The target is a DUF6894 domain-containing protein from Rhizobium sp. NFR07.

Target sequence: MQIFHFNVIYPNKIIPDLEGSAFSDHADAQREAFRSLCSIVANDVEKGRRIEVRQIDVLAPDGSKLHSVTLAELITAVVPFDDDLFFSEVAEQLTRTGELDA

Starting antibody Fv, each chain numbered sequentially: VH: QVQLVQSGAEVKKPGSSVKVSCKASGGILIPTYISWVRQAPGQGLEWMGWINPFRDKTNYAQKFQGRVIITADESSNTAYMELNSLKSEDTAVYYCAKIYLEITLRPDLSYYFALDIWGQGTMVTVSS VL: DIVLTQTPLSLPVSLGDQASISCRSSQSVDSGRVGNALHWYLQKPGQSPKLLIYKVSNRASGVPDRFSGSGSGTDFTLKISRVEAEDLGVYFCSQAGPGLRSTFGAGTKLELK

This is the structural model for those sequences.
Amino acid sequence: MQIFHFNVIYPNKIIPDLEGSAFSDHADAQREAFRSLCSIVANDVEKGRRIEVRQIDVLAPDGSKLHSVTLAELITAVVPFDDDLFFSEVAEQLTRTGELDA
Amino acid sequence: QVQLVQSGAEVKKPGSSVKVSCKASGGILIPTYISWVRQAPGQGLEWMGWINPFRDKTNYAQKFQGRVIITADESSNTAYMELNSLKSEDTAVYYCAKIYLEITLRPDLSYYFALDIWGQGTMVTVSS
Amino acid sequence: DIVLTQTPLSLPVSLGDQASISCRSSQSVDSGRVGNALHWYLQKPGQSPKLLIYKVSNRASGVPDRFSGSGSGTDFTLKISRVEAEDLGVYFCSQAGPGLRSTFGAGTKLELK
């Protein structure tokens, strides 16, 4: 078991994880960091808040950064980019409202 | 940086199956799509399919539909490609590759993707 | 679906030459609203392919400026202003298409005369 710290990164602040948590390896810690990022975003969406979190950094006890999980990775994982029609349907709807002209 | 490390070379008989592994190191599989591409000796690249491990969703090229099975195992941080009913023309180097995806909001909502990180390749030889 | 035709299939050169490789697609690879992009990959001898040029003309990280890409619609070109020994290998054009499907040209082998 190793101790890892998860710092939550925003554009203008960092929320440090001072206590850390124990995991069996780096991959387990990184998977938990990704789940935590998902939870932050889901909570913001549920409460109608702007999503501002950018990433969670996974740190060793000496403060060195081992990994980052990012908002871009979350969007890639959950949004159905693999759906042949998804974005064309969304883009068409936005074009009807005139929002893409801006 | 994520690296993709594939299993070793295999020699197979016609009619058998092969299962190639692709293990991520320096990162995790969950937030990425993994694509599989093969290259017959002296030939070009041929896309076989991809998996999104987070949603457990797959997509296969029509040529391989019914013969290929792509899976991922979160706990071992490994993707797999299994090709069944092997023929001599399936002799090839099999690559896994990570899909890099970029989203654009302006001027239009769009995206593009590319295969930015490739495994070292796994030679599969099918011979009697 | 889309077919990518590369010419030439073999391009013998001397070091220092200019080189030009063509990729023609059976359908327009326009910059539409969803996933449809033209890329170039280089596979050096004994190596995996590596992304060289993305979205027609953008060099991937670490790619020297002697490589340039151009084109639109159905016609795309990769140029090397001065071929170096490290540039030898097989160049593939690729369409990153809808549904995250990839299509590849047959490849152009850049080799010494």

Every structure and every change in binding that follows comes from computation, and none has been measured.

We begin with heavy-chain F54G/light-chain L100F. Heavy-chain Phe54, in CDR-H2, rests against the target's Phe34, Ala77 and Val78, while light-chain Leu100, in CDR-L3, lies on its Phe81 and Asp82. For binding to the target, the prediction is unfavorable. The variant yields no reliable pose, so we have no new contacts to inspect. Glycine probably leaves a hydrophobic patch uncovered, though the bulkier light-chain residue could also be responsible. The starting design remains our baseline, the best design so far.

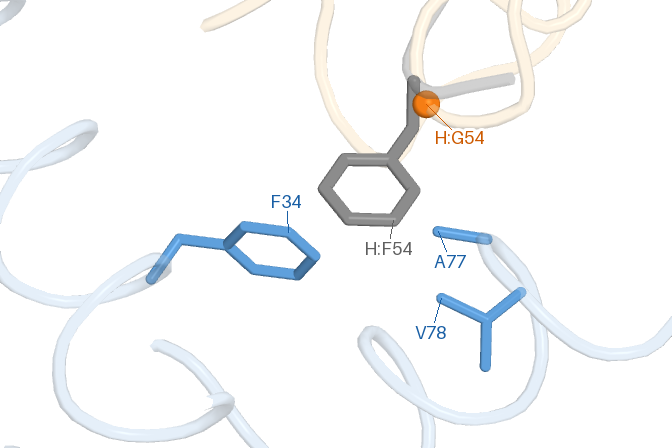
Heavy-chain F54G near target Phe34, Ala77 and Val78, with the old side chain in gray, the new one in orange and the target's residues in blue. In every panel, a dashed line is a polar contact in that particular model; a bond that most other predictions lack is treated as absent in the text.

Now to CDR-H1, with heavy-chain G27Q/I30Y. Gly27 only grazes the target's Gln30 and His67, and Ile30 sits against its Phe34. The computed verdict is that this is probably a worse binder. Again the complex cannot be placed with confidence. Both swaps add bulk, which may crowd the loop against the target's helix, but we cannot tell their effects apart.

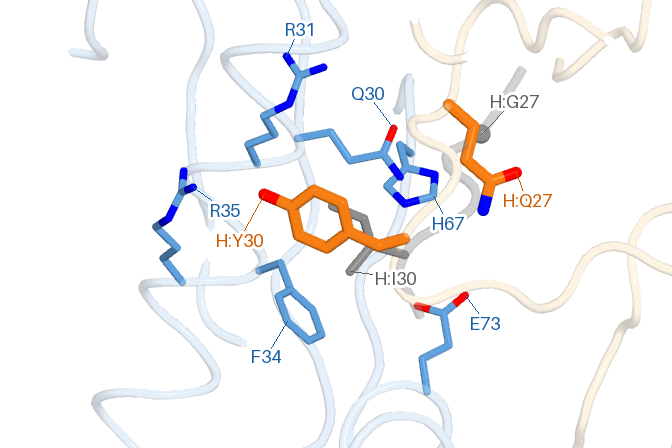
Heavy-chain G27Q/I30Y, with target Gln30, Arg31, Phe34, Arg35, His67 and Glu73.

Heavy-chain Y33H/K57H changes two neighbors of the target's Asp82. Tyr33, in CDR-H1, leans on target Thr76 and Asp82 and hydrogen-bonds to the latter; Lys57, in CDR-H2, hardly reaches that aspartate. Versus the baseline, this variant is predicted to bind better, and we keep both swaps.

His33 only brushes target Thr76 and Phe81, but His57 hydrogen-bonds to Asp82, and now so does heavy-chain Asn59. Heavy-chain Arg55 gives up its salt bridge to Asp82 and its hydrogen bond to the backbone of target Ala77, and settles against Pro80. Heavy-chain Leu101 gains contact with Thr76, while heavy-chain Tyr111 loses a hydrogen bond to the backbone of Phe81. My inference is that the rearranged donors suit the carboxylate well enough to outweigh those losses, although neither histidine can claim the gain alone.

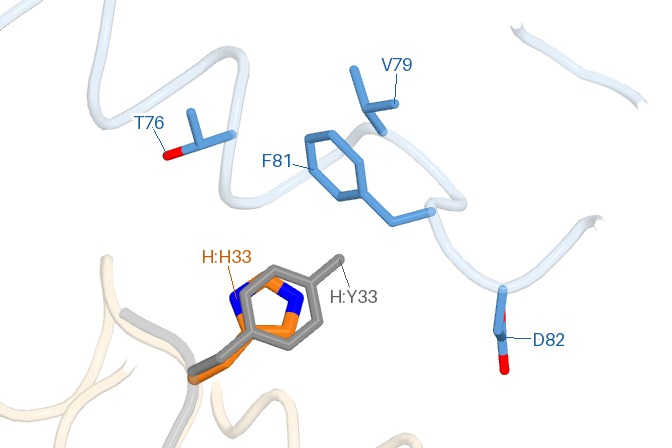
Heavy-chain Y33H, with target Thr76, Val79, Phe81 and Asp82.

Consider heavy-chain I28V/Y111H. Ile28, in CDR-H1, lies along the target's helix at Ala27, Gln30 and Arg31, and Tyr111, in CDR-H3, nestles against its Phe81 and Phe87. When we assess this variant, its predicted binding is much weaker than the baseline's. No dependable pose emerges. Valine is a carbon shorter than isoleucine, and histidine is smaller and more polar than tyrosine, so nonpolar contact may be lost at both sites.

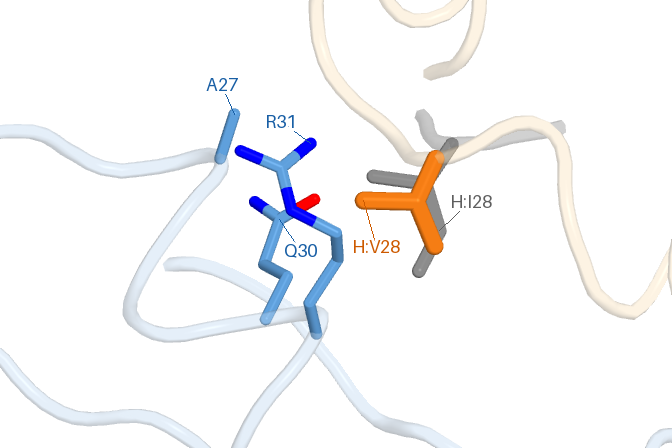
Heavy-chain I28V, with target Ala27, Gln30 and Arg31.

Heavy-chain N59H/Y111H gives that same Tyr111 swap a different partner. Asn59, in CDR-H2, hydrogen-bonds to target Asp82, and Tyr111 still lies against the two phenylalanines. Swapped into the baseline, the pair severely impairs modelled binding, and the pose is again uncertain. Two large losses now share Y111H, which casts suspicion on it, though histidine at 59 might also disturb the bonding to Asp82.

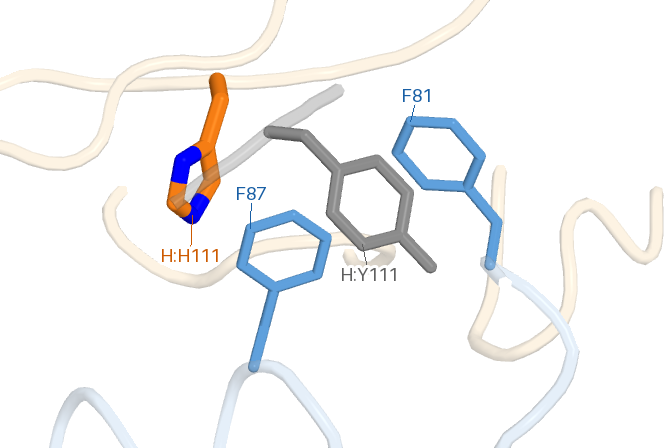
Heavy-chain Y111H, with the variant laid onto the earlier design's pose beside target Phe81 and Phe87.

In heavy-chain I30V/Y111D, the outgoing isoleucine touches target Phe34 and the outgoing tyrosine touches Phe81 and Phe87. Incorporating these swaps is expected to reduce affinity sharply. We have no trustworthy structure, but a carboxylate is costly to bury against aromatic rings, so Asp111 is the likelier cause. The shorter Val30 may contribute.

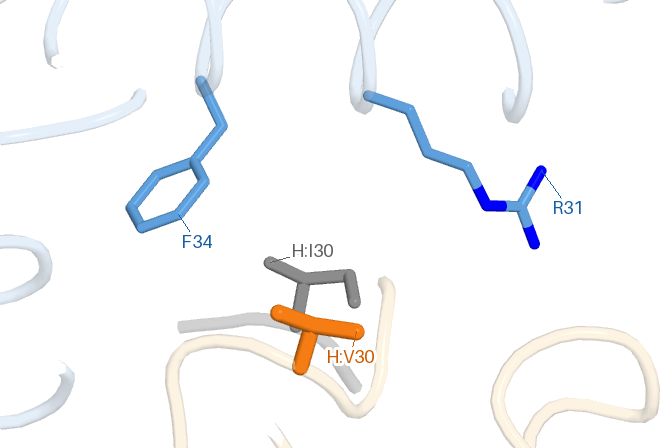
Heavy-chain I30V, with target Arg31 and Phe34.

Next comes heavy-chain I30L/H57D. Ile30 rests on target Phe34, and His57 hydrogen-bonds to target Asp82. The predicted effect on binding is unfavorable.

Leu30 makes no consistent contact here, and Asp57 puts a negative charge close to Asp82. Heavy-chain Asn59 loses its bond to that aspartate, and light-chain Leu100 comes away from target Phe81. Heavy-chain Arg55 recovers its salt bridge and its bond to the Ala77 backbone, and heavy-chain Leu109 picks up the target's own Leu100, but these gains apparently fall short. Charge repulsion is the most plausible explanation, with the leucine's share unresolved.

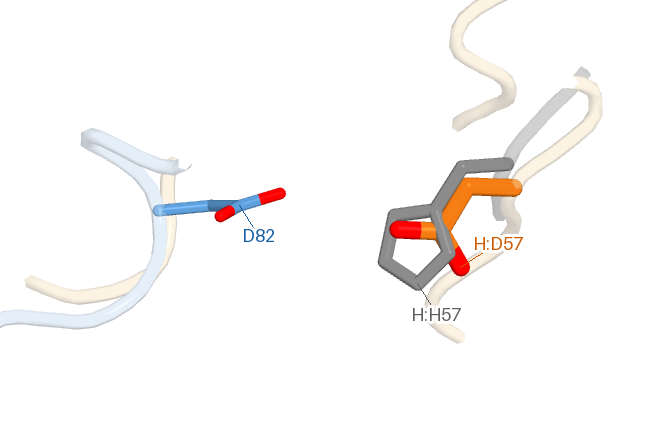
Heavy-chain H57D, with target Asp82.

Take heavy-chain T58H/Y111I. Thr58, in CDR-H2, has only a glancing contact with target Asp82, whereas Tyr111 presses on Phe81 and Phe87. The calculation marks this as probably a much worse binder, and offers no convincing pose. Isoleucine is hydrophobic but lacks a flat ring, which hints that shape matters at 111. We cannot rule out an effect of His58.

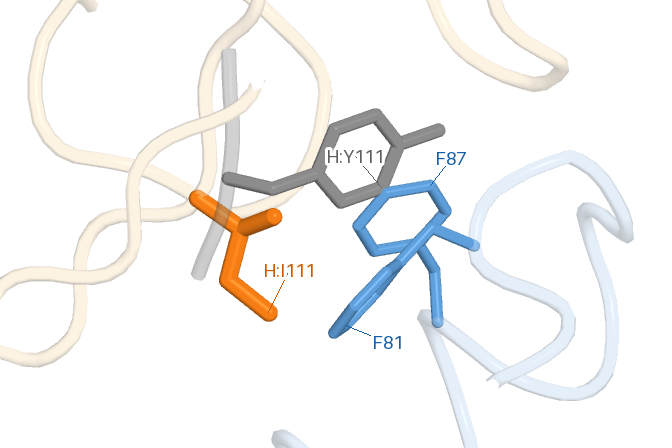
Heavy-chain Y111I, with target Phe81 and Phe87.

Heavy-chain N59L/L101R replaces the asparagine that hydrogen-bonds to target Asp82 and a CDR-H3 leucine that lies against target Thr76 and Phe81. Compared with the baseline, it is predicted to bind far worse. With no settled pose, we can only reason from chemistry: leucine's side chain cannot donate a hydrogen bond, and arginine brings a charge onto a largely nonpolar surface. Either mismatch could be enough.

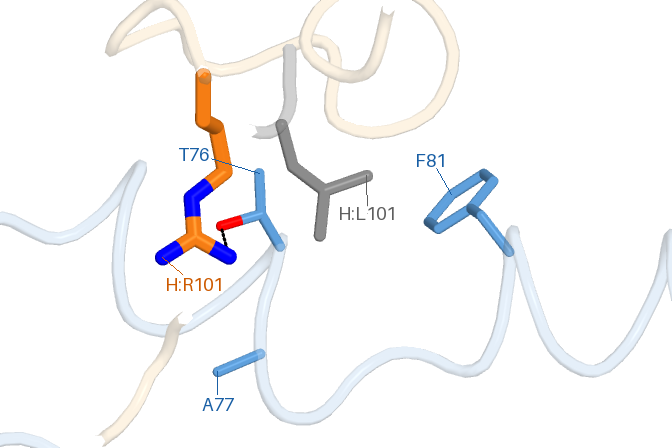
Heavy-chain L101R, with target Thr76, Ala77 and Phe81.

We return to CDR-H1 for heavy-chain G27N/T32Y. Gly27 just skims target Gln30, and Thr32 has no lasting contact with the target. This variant's computed binding is stronger than the baseline's, so it becomes the new baseline.

Asn27 hydrogen-bonds to His67 on a target strand. Tyr32 lies against Glu73, on a target helix, and hydrogen-bonds to it. Heavy-chain Ile30 loosens its hold on Phe34 along the way. The gain probably comes from engaging polar groups that these positions had left unused, though this comparison cannot say which swap matters more.

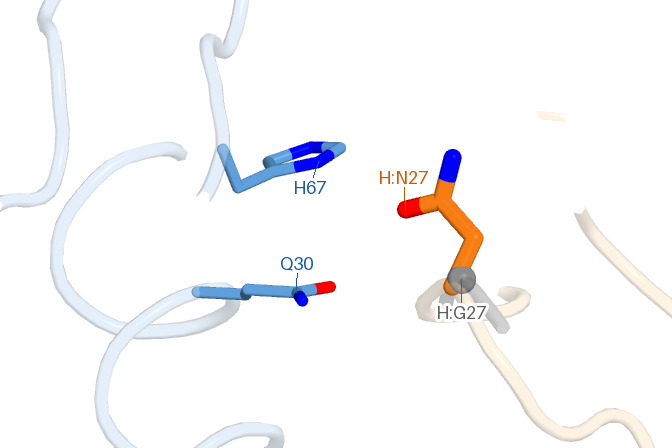
Heavy-chain G27N, with target Gln30 and His67.

Heavy-chain L105F/Y111V lies wholly within CDR-H3. Leu105 makes faint contact with Leu100 near the target's C-terminus, and Tyr111 sits on target Phe81 and Phe87. Placed in the baseline, these swaps are predicted to impair binding.

Phe105 settles onto target Leu100 and Ala102, Val111 still touches both phenylalanines, and heavy-chain Ile30 returns to Phe34. The contacts alone do not explain the loss. Perhaps valine reaches the same partners as tyrosine while covering less of them.

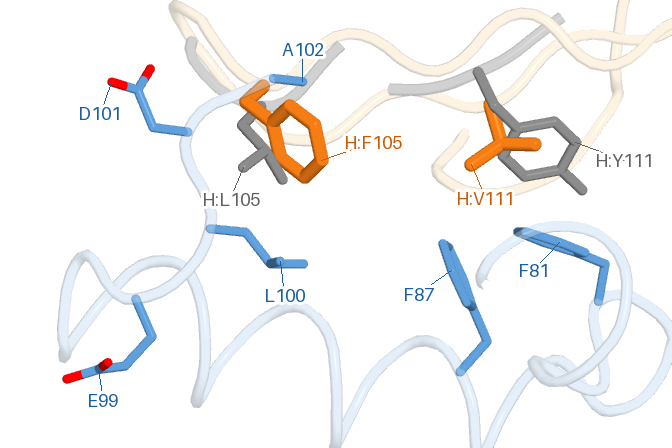
Heavy-chain L105F/Y111V, with target Phe81, Phe87 and the segment from Glu99 to Ala102.

Heavy-chain L105P/Y111I replaces the same two residues, the leucine at the edge of target Leu100 and the tyrosine on Phe81 and Phe87. Incorporating this pair should, by the prediction, reduce affinity greatly.

Pro105 touches target Ala102, Ile111 reaches both phenylalanines, and heavy-chain Ile30 again meets Phe34. Heavy-chain Leu109, however, slips off target Phe87. Proline may constrain the loop awkwardly, and isoleucine may be a poor substitute for a ring, as the earlier variant carrying it suggested.

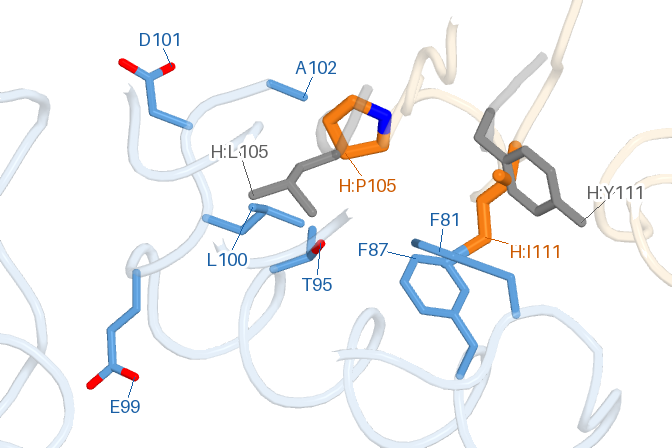
Heavy-chain L105P/Y111I, with target Phe81, Phe87, Thr95 and Glu99 through Ala102.

Now look at heavy-chain R55K/Y111W. Arg55, in CDR-H2, lies across target Val78 and Pro80, and Tyr111 meets its usual pair of phenylalanines. The modelled effect on binding is strongly unfavorable.

Lys55 stays on Val78 and hydrogen-bonds to its backbone, but no longer covers Pro80. Trp111 contacts both target rings, and heavy-chain Ile30 regains Phe34. Meanwhile heavy-chain His57 and Asn59 both lose their hydrogen bonds to Asp82, which may well explain the drop. Either swap could have shifted the fit, so an aromatic ring at 111 is no guarantee.

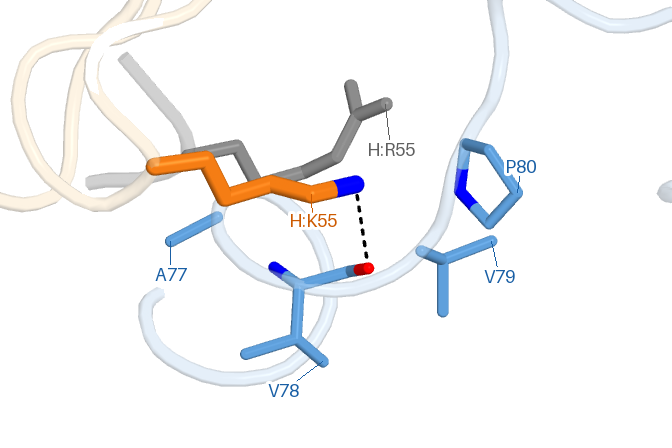
Heavy-chain R55K, with target Ala77, Val78, Val79 and Pro80.

Heavy-chain N27G/I30L restores the original glycine and revisits leucine at 30. In the baseline, Asn27 hydrogen-bonds to target His67, and Ile30 is only loosely in touch with Phe34. The prediction reads as probably a better binder, and we carry both swaps forward.

Gly27 merely grazes target Gln30 and His67, while Leu30 sits against Phe34. So the bond to His67 appears dispensable, which points toward Tyr32 as the useful part of the earlier pair. Remember that I30L also appeared in a losing variant, where it made no consistent contact. Its value may depend on its surroundings, which now include Tyr32 and have histidine rather than aspartate at 57.

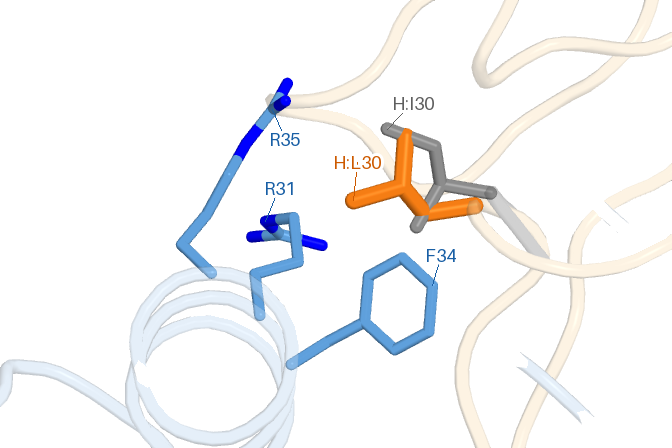
Heavy-chain I30L, with target Arg31, Phe34 and Arg35.

Heavy-chain P107R/light-chain G32Y alters CDR-H3 and CDR-L1, at two positions with no persistent target contact. Against the baseline, it is predicted to bind worse.

Neither new side chain finds a steady partner. Light-chain Arg33 gains contact with target Phe87, but light-chain Val34 leaves that ring, and heavy-chain Leu109 leaves target Val90. Proline and glycine often set the shape of a loop, so replacing them may have displaced the neighbors that do the touching.

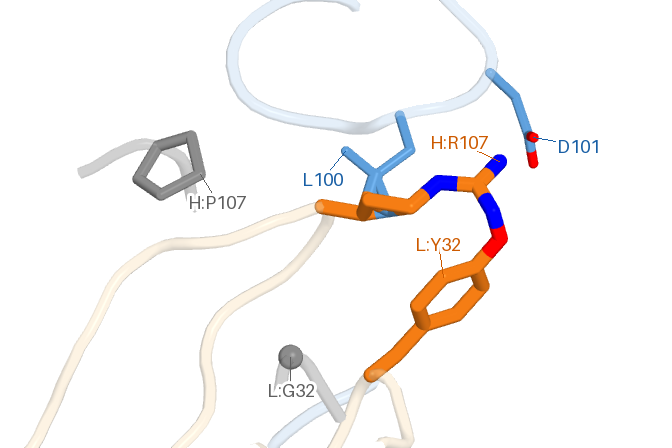
Heavy-chain P107R/light-chain G32Y, with the old binder laid onto the new pose beside target Leu100 and Asp101.

The best design overall therefore carries heavy-chain I30L/T32Y/Y33H/K57H, with the light chain unchanged. It is predicted to bind far better than the starting design, and its modelled interface is moderately confident.

Final sequence: VH: QVQLVQSGAEVKKPGSSVKVSCKASGGILLPYHISWVRQAPGQGLEWMGWINPFRDHTNYAQKFQGRVIITADESSNTAYMELNSLKSEDTAVYYCAKIYLEITLRPDLSYYFALDIWGQGTMVTVSS VL: DIVLTQTPLSLPVSLGDQASISCRSSQSVDSGRVGNALHWYLQKPGQSPKLLIYKVSNRASGVPDRFSGSGSGTDFTLKISRVEAEDLGVYFCSQAGPGLRSTFGAGTKLELK

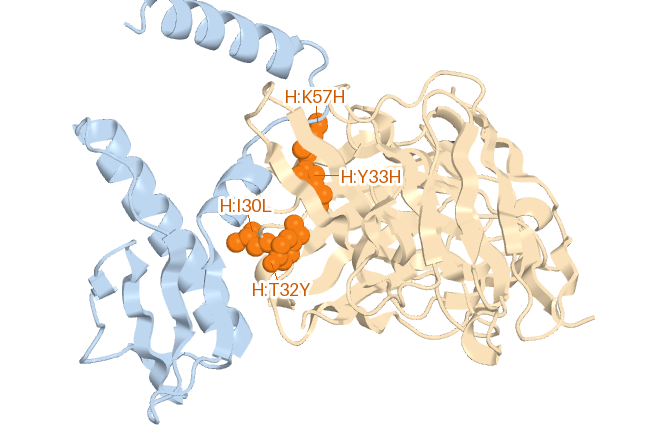
The whole final complex, with the target in pale blue, the binder in pale orange and the side chains that differ from the start as orange spheres.

So what does this target want? The predictions favor nonpolar cover for its phenylalanines. Around target Phe34, that means heavy-chain Leu30, Pro31 and Phe54, with Ile28 further along the helix. Around target Phe81 and Phe87, it means heavy-chain Leu101, Ile103, Leu109 and Tyr111, helped by heavy-chain His33 and light-chain Val34 and Leu100. Tyrosine is the favored residue at 111: every variant replacing it with histidine, aspartate, isoleucine, valine or tryptophan is predicted to bind worse, although each also carries a second swap.

For the target's acidic residues, the predictions favor hydrogen-bond donors: heavy-chain His57 and Asn59 for Asp82, and heavy-chain Tyr32 for Glu73. The best design also keeps heavy-chain Asn52 bonded to the backbone of target Ala77, heavy-chain Arg55 across Val78 and Pro80, and the heavy-chain framework residue Glu74 in a salt bridge with target Arg35.

Allowing for the paired swaps, the predictions argue against negative charge beside Asp82, against charged or smaller side chains on the hydrophobic patches, and against replacing loop prolines and glycines simply because they make no contact themselves.